User: One leucine stands out on this target, a nucleotidyltransferase domain-containing protein from Cytophagales: it sits on a strand with the loops of an antibody Fv gathered around it.

Target: MTSLQQITSEFKQSMLRLYGDQLAQVILYGSYARGDYNAESDVDLAVVLHIERVERWREVERIAPVVVDLSVKYNCLISPIVLEASRLNGSQNLFIRHVRQEGIAL

Starting Fv: VH: QVQLVQSGAEVQKPGASVKVSCKASGYTSRLYLVNWVRQATGQGLEWMGWMWPELGLPGYAQKFQGRVTLTRNTSISTAYMELTSLRSEDTAVYYCATSQLKSRETLFLLNYWGQGTLVTVSS VL: DIQLTQSPSSLSASVGDSVTITCRASQGISSGLAWYQQRPGKVPEVLIYAASSLQSGVPSRFSGSGSGTDFTLTISSLQPEDVATYYCQKTNDYDGTFGQGTRLEIK

Structure prediction before any mutation:
């Protein structure tokens, strides 16, 4: 099992523990999803929630210990974003479209 | 050689806010944390929280939750601590100090300290 | 957040004495504890990390021991420059709480 598979599995399990039924999915995106990563690339992860409006600041604070723990354990940068499931599915924002189009559901 | 340079002393009135800056230099790794610690005159050290500047990820001591906001500007390698609803009890020297992301055991080991910023809250 | 209680709050000793400062955590913290020295008018400096590891450049007369809830800093041959306040600090598990400090004076 690759380090990426270990990282993404542990991250998803932690999100399930934090969010339970509020967790819609976890998406790998960016260079690891495209396959053009290198040793210095961040592991880009989107945490998608079943809530009407995400306050990014508050959710980032909540998940920060998980991100730090895994980054220390695997000696890499894990870079999260948090967004609403409705926004993932409906937004025309270029960044969200890229996450939707290139992302790999975990 | 890691250096942390903080903004100058502040005098504020009760109810106001203060924002202290901490410019970090000499780091070659993105795997470090900025911690904030304060010390009132003749009192002990009080840990306020931490921030991972590279990713903008903060954490707060329970006592300060809701009054402290930790932010950063990565383009100028500067971390910020903003404290709101100031009281006379908030009069203290505020330090930034950095730790390295090397192990969970030493996550908040504060190897490098800024010079401190005196914040005085008086009417 | 946990509570770290240092004992004694202050002490006075003579040059050459051995002194012991203790730090007790309200719950187990494994070996995630550091000791700092703060000389008057100076910023704190690390003495001991991971409960017992000596920081580079710190004299070997400083030593740390303990794990779990009970920790000890020992200065085995007190020198005049050791006049300071000493702090323990939890360094793991997202809680960086300090003990209240121990002020050391030379008689």
């Amino acid at each position: 099992m690759t380090s990426l598979q270990q990282i993404t599995s542990e991250f998803k399990q932690s999100m399930l523990r934090l969010y339970g039924d509020q967790l819609a999915q976890v998406i790998l995106y960016g260079s690891y999803a495209r396959g053009d990563y290198n040793a210095e690339s961040d592991v880009d992860l989107a945490v998608v929630l079943h809530i009407e409006r995400v306050e990014r600041w508050r959710e980032v604070e909540r998940i920060a210990p998980v991100v730090v723990d895994l980054s220390v354990k695997y000696n890499c940068l894990i870079s999260p974003i948090v967004l609403e499931a409705s926004r993932l599915n409906g937004s025309q924002n270029l960044f969200i479209r890229h996450v939707r189009q290139e992302g790999i559901a975990l | 050689q890691v250096q942390l340079v903080q903004s100058g002393a502040e005098v504020q009135k009760p109810g106001a806010s203060v924002k202290v800056s901490c410019k970090a230099s000499g780091y070659t790794s993105r795997l470090y944390l900025v911690n904030w610690v304060r010390q009132a005159t003749g009192q002990g050290l009080e840990w306020m929280g931490w921030m991972w500047p590279e990713l903008g990820l903060p954490g707060y001591a329970q006592k300060f939750q809701g009054r402290v906001t930790l932010t950063r500007n990565t383009s100028i390698s500067t971390a910020y601590m903003e404290l709101t609803s100031l009281r006379s009890e908030d009069t203290a020297v505020y330090y930034c100090a950095t730790s390295q992301l090397k192990s969970r055991e030493t996550l908040f080991l504060l190897n490098y300290w800024g010079q401190g910023t005196l914040v005085t809250v008086s009417s | 957040d946990i509570q770290l209680t240092q004992s004694p709050s202050s002490l006075s000793a003579s040059v050459g004495d051995s002194v012991t400062i203790t730090c007790r955590a309200s719950q187990g913290i494994s070996s995630g504890l550091a000791w700092y020295q703060q000389r008057p008018g100076k910023v704190p400096e690390v003495l001991i990390y991971a409960a017992s590891s000596l920081q580079s450049g710190v004299p070997s007369r400083f030593s740390g021991s303990g794990s779990g809830t009970d920790f000890t800093l020992t200065i085995s041959s007190l020198q005049p420059e050791d006049v300071a306040t000493y702090y323990c600090q939890k360094t793991n598990d997202y809680d960086g709480t300090f003990g209240q400090g121990t002020r050391l004076e030379i008689k």

Numbering runs sequentially along each chain. What does the site look like?

Reply: That is Leu77. Beside its strand lie a helix carrying Val68, Asp69 and Val72, and an acidic loop with Glu40 and Asp42. Nothing here is measured: the structures and all effects on binding are a model's predictions. Each variant is compared with the incumbent, the best design so far.

User: Does heavy-chain K102W loosen the hold on the target?

Reply: Yes, the predicted hold is far weaker. Lys102, in CDR-H3, only grazes the target's Val72, and with tryptophan the model cannot place the binder confidently. The loop may not accommodate so large a ring, but the contacts don't explain the loss.

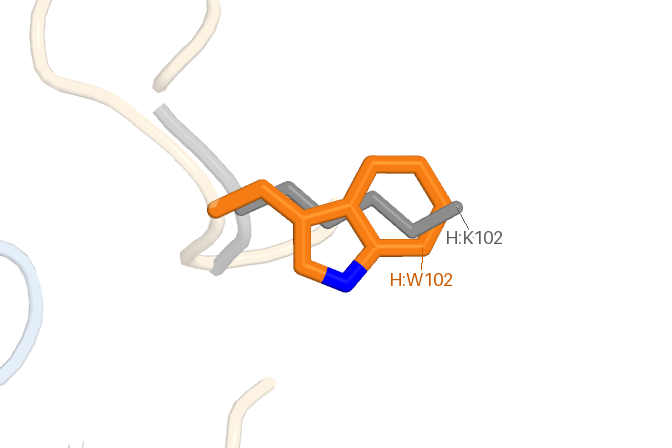
Heavy-chain K102W, with the old side chain gray and the new one orange; target residues, blue in these close-ups, are too distant to appear here. Dashes in these pictures mark polar contacts in a single prediction; the text counts only contacts that most of the models share.

User: Would heavy-chain R30S count as affinity-maturing?

Reply: No, it erodes predicted affinity. Arg30, in CDR-H1, forms a salt bridge with the target's Asp42, hydrogen-bonds to the Glu40 backbone and rests against Leu77. The serine variant has no reliable pose, plausibly because a short, neutral side chain cannot engage the acidic loop.

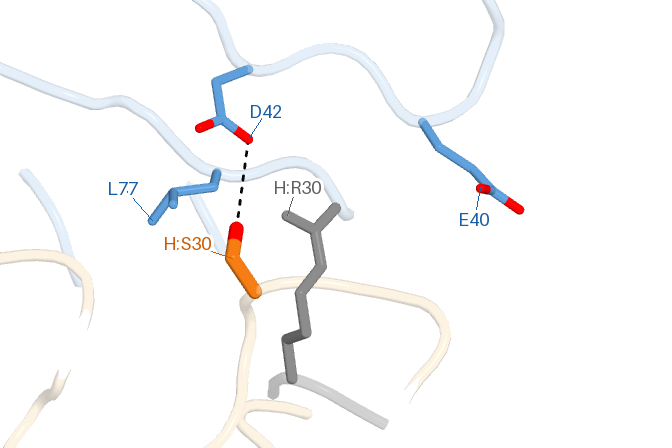
Heavy-chain R30S with the target's Glu40, Asp42 and Leu77.

User: Does the heavy-chain L55V variant enhance binding?

Reply: Yes, it enhances modelled binding and becomes the incumbent. At this CDR-H2 position, leucine and valine both lie against the target's Leu77 and Ser79. Unchanged partners leave the gain unexplained, though a shorter side chain may fit more easily beside the strand.

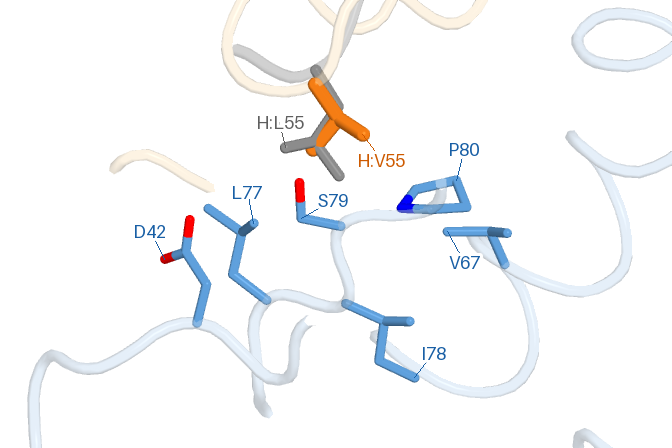
Heavy-chain L55V amid target residues including Leu77, Ile78 and Ser79.

User: Say whether heavy-chain V55M raises binding.

Reply: It doesn't; the prediction is lower, so Val55 stays. Methionine meets the same target residues, Leu77 and Ser79. Its extra length and flexibility find no new partner, which fits the idea that this spot suits something compact.

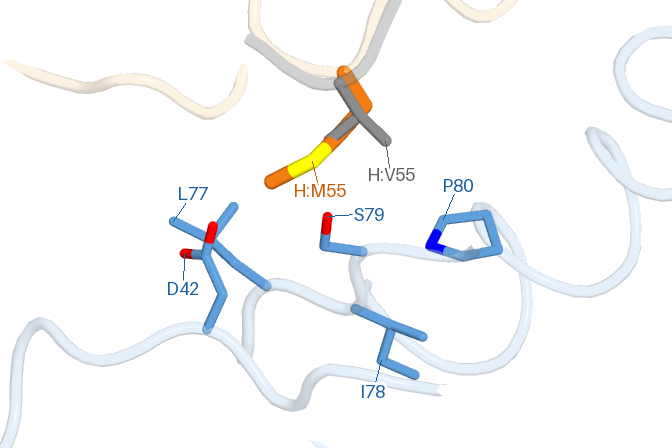
Heavy-chain V55M near the target's Asp42 and Leu77 through Pro80.

User: Does heavy-chain R30Y make the Fv bind better?

Reply: No, it is predicted to bind far worse. Arginine's links to the target's Glu40, Asp42 and Leu77 give way to an uncertain pose. Tyrosine offers bulk and a hydroxyl but no positive charge, so size alone apparently cannot satisfy the acidic loop.

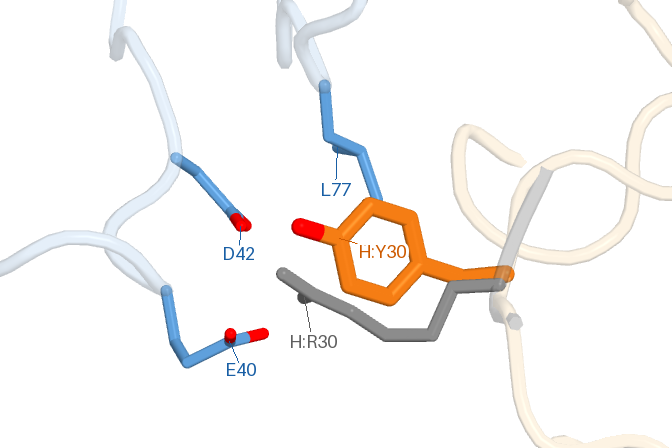
Heavy-chain R30Y, laid onto the earlier design's pose, with the target's Glu40, Asp42 and Leu77.

User: Before light-chain Y94N goes on the order sheet, does it hurt binding?

Reply: Yes, computed binding suffers badly. Tyr94, in CDR-L3, covers the target's Pro65, Val68 and Asp69, hydrogen-bonding to Asp69 and the Pro65 backbone. Asparagine merely brushes Pro65. It can form hydrogen bonds too, but probably lacks the reach and broad face needed along this helix.

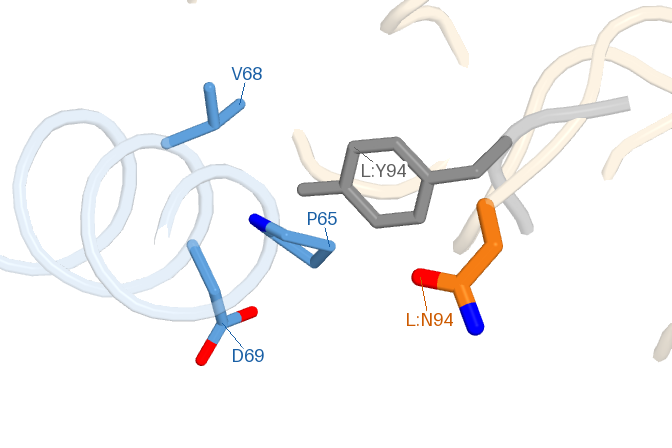
Light-chain Y94N with the target's Pro65, Val68 and Asp69.

User: Does heavy-chain P58A weaken the grip?

Reply: No, the predicted grip is about the same, and the incumbent keeps proline. Pro58, in CDR-H2, skims the target's Val60, Glu61 and Ala64, while alanine skims only Glu61. Such marginal contacts seem to contribute little.

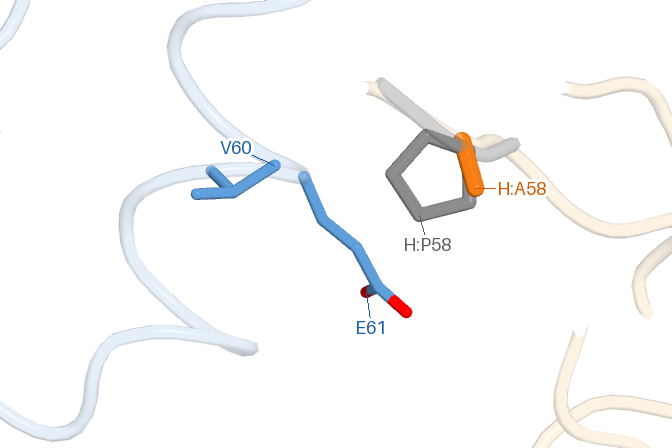
Heavy-chain P58A beside the target's Val60 and Glu61.

User: Would heavy-chain L31G mature affinity?

Reply: No, expected affinity falls sharply. In the incumbent, Leu31 of CDR-H1 has only glancing contact with the target's Asn75 and Cys76, yet glycine leaves the pose unresolved. Those contacts hardly account for the drop; glycine may make the binder's loop too flexible.

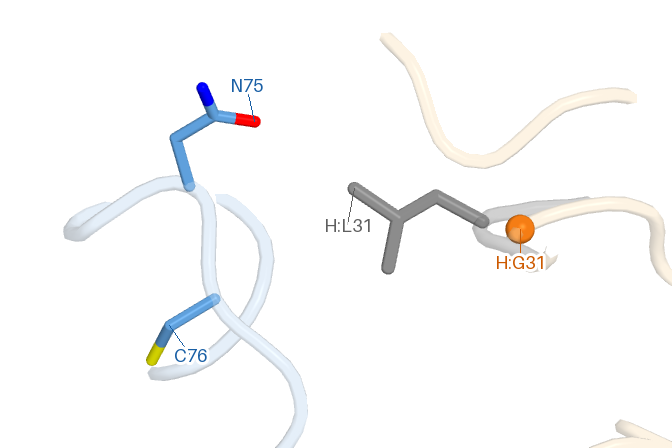
Heavy-chain L31G beside the target's Asn75 and Cys76.

User: Does the heavy-chain L57M variant improve binding?

Reply: No, it greatly reduces predicted binding. Leu57, in CDR-H2, sits against the target's Ala64 and Val67, and methionine adds Val60 and Pro80. Elsewhere, however, heavy-chain Trp50, Tyr60 and Leu101 lose their packing on the target's Val68, Glu61 and Val72, respectively. The longer side chain may shift the Fv along the helix, costing more than it gains locally.

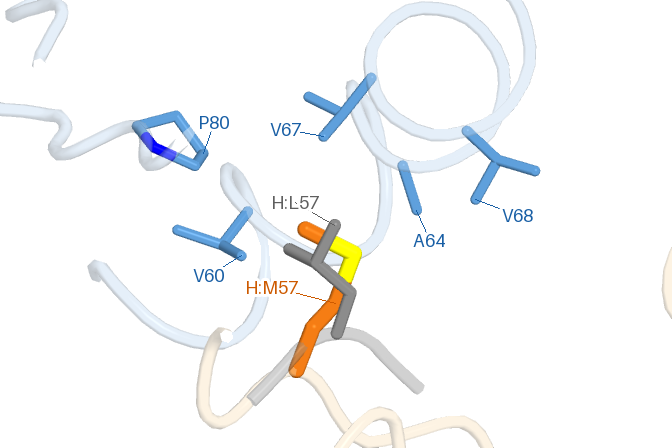
Heavy-chain L57M with the target's Val60, Ala64, Val67, Val68 and Pro80.

User: Say whether heavy-chain L31R strengthens binding.

Reply: It does in the model, and it joins Val55 in the incumbent. Where leucine just brushes the target's Asn75 and Cys76, arginine lies against Asn75 and hydrogen-bonds to it and to the backbone of Ser71 and Cys76. Its long reach and hydrogen-bond donors seem well matched to the polar groups where the helix gives way to a loop.

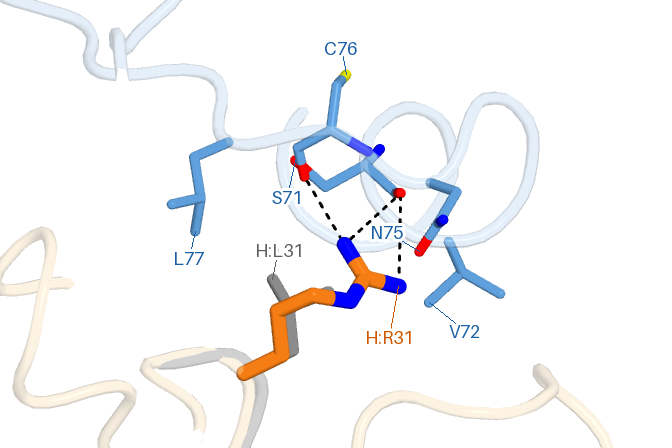
Heavy-chain L31R with the target's Ser71, Val72, Asn75, Cys76 and Leu77.

User: Does heavy-chain L101V make it bind the target better?

Reply: No, the model has it binding much worse. Leu101, in CDR-H3, presses on the target's Val72, whereas valine only grazes Val68, Ser71 and Val72. Both are hydrophobic, so the likely problem is that valine is too short to pack properly on the helix.

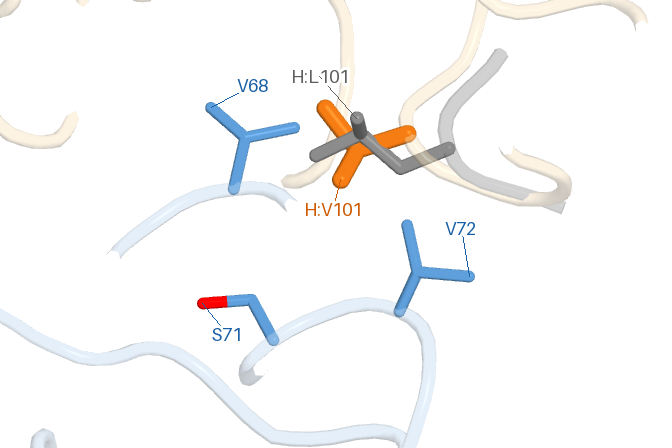
Heavy-chain L101V with the target's Val68, Ser71 and Val72.

User: If I order heavy-chain W52S, does binding suffer?

Reply: Yes, predicted binding suffers heavily. Trp52, in CDR-H2, spans the target's Val68, Ser71 and Leu77, bridging helix and strand. With serine, no trustworthy pose emerges. Removing the ring presumably leaves a gap in the middle of the interface.

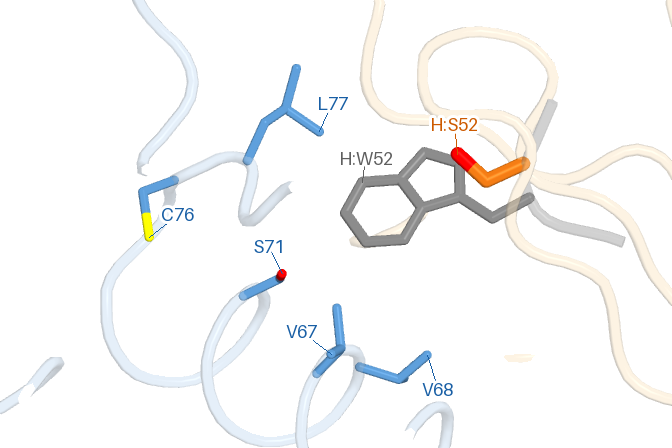
Heavy-chain W52S amid target residues including Val68, Ser71 and Leu77.

User: Does heavy-chain R30K reduce the hold?

Reply: Yes, the computed hold is reduced. In the incumbent, Arg30 forms salt bridges with both Glu40 and Asp42 of the target, along with its Glu40 backbone bond and Leu77 packing. Lysine retains only a faint touch on Leu77. Charge alone therefore seems insufficient: arginine's longer reach and forked guanidinium group probably matter too.

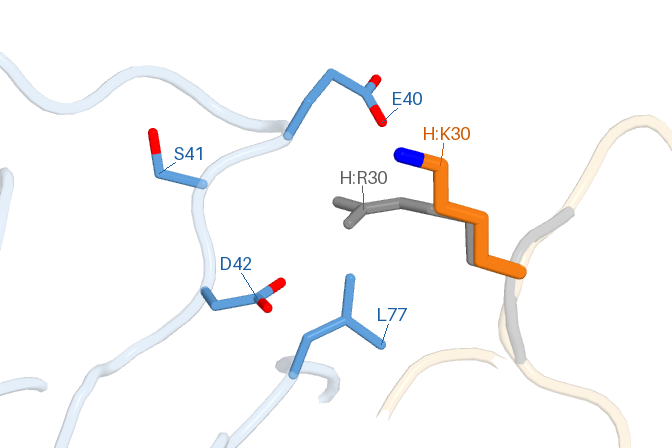
Heavy-chain R30K with the target's Glu40, Ser41, Asp42 and Leu77.

User: Is heavy-chain W52F an affinity-maturing edit?

Reply: No, it severely erodes modelled affinity. Phenylalanine keeps tryptophan's contact with the target's Leu77 but loses Val68 and Ser71. Heavy-chain Glu54 gains packing on Leu77, which doesn't compensate. Together with the serine variant, this suggests that it takes the full indole to span helix and strand.

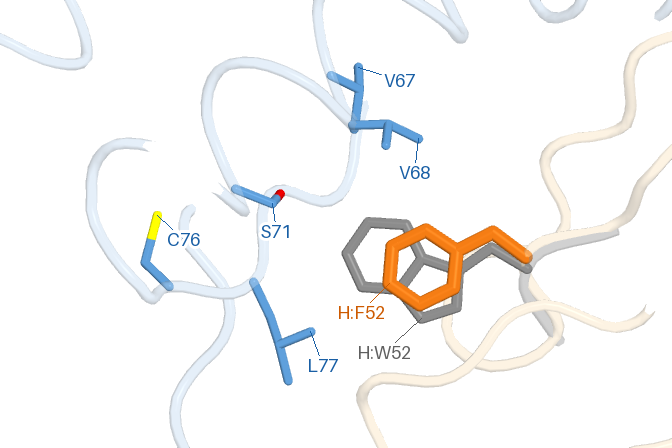
Heavy-chain W52F amid target residues including Val68, Ser71 and Leu77.

User: Does the heavy-chain V55N variant enhance binding?

Reply: Yes, it enhances predicted binding and becomes the incumbent. By now Val55 packs only on the target's Ser79. Asparagine keeps that contact and adds a hydrogen bond to the Ile78 backbone. Valine beats both leucine and methionine here, so the position seems to favor a short side chain, and better still one that can pair with the strand's backbone.

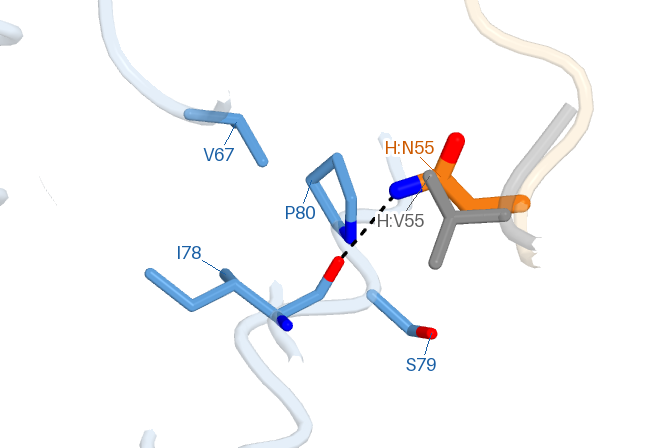
Heavy-chain V55N with the target's Val67, Ile78, Ser79 and Pro80.

User: Which design is best overall?

Reply: The current incumbent, which carries heavy-chain L31R/L55N relative to the start. It is predicted to bind far better than the starting Fv, and its interface is modelled with confidence.

Final Fv: VH: QVQLVQSGAEVQKPGASVKVSCKASGYTSRRYLVNWVRQATGQGLEWMGWMWPENGLPGYAQKFQGRVTLTRNTSISTAYMELTSLRSEDTAVYYCATSQLKSRETLFLLNYWGQGTLVTVSS VL: DIQLTQSPSSLSASVGDSVTITCRASQGISSGLAWYQQRPGKVPEVLIYAASSLQSGVPSRFSGSGSGTDFTLTISSLQPEDVATYYCQKTNDYDGTFGQGTRLEIK

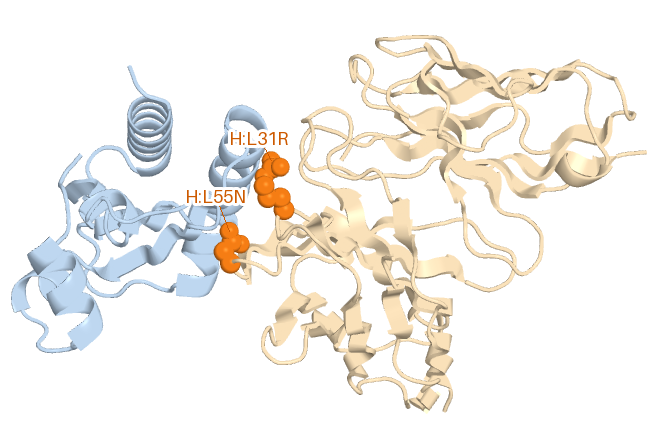
The whole final complex, with the target pale blue, the binder pale orange and side chains that differ from the start as orange spheres.

User: What does this target want from a binder?

Reply: The predictions favor close hydrophobic packing on the helix, surrounded by well-placed polar bonds. The packing comes from tryptophan at heavy-chain 52, over the target's Val68 and Ser71; leucine at heavy-chain 57, against Ala64 and Val67; leucine at heavy-chain 101, on Val72; and tyrosine at light-chain 94, which also hydrogen-bonds to Asp69.

For the polar bonds, they favor arginine at heavy-chain 30 for the acidic Glu40 and Asp42, arginine at heavy-chain 31 for Ser71, Asn75 and Cys76, and a compact asparagine at heavy-chain 55 for the Ile78 backbone. Both arginines also rest on the target's Leu77. Heavy-chain Trp50 and Leu107 cover Val68, and heavy-chain Arg104 pairs with Asp69, but no variant tests them. Heavy-chain 58 tolerates alanine.

The predictions argue against shrinking heavy-chain 52 or 101 or light-chain 94, and against methionine at heavy-chain 55 or 57, glycine at 31 and tryptophan at 102. They also disfavor every replacement tried for heavy-chain Arg30, even lysine with its matching charge.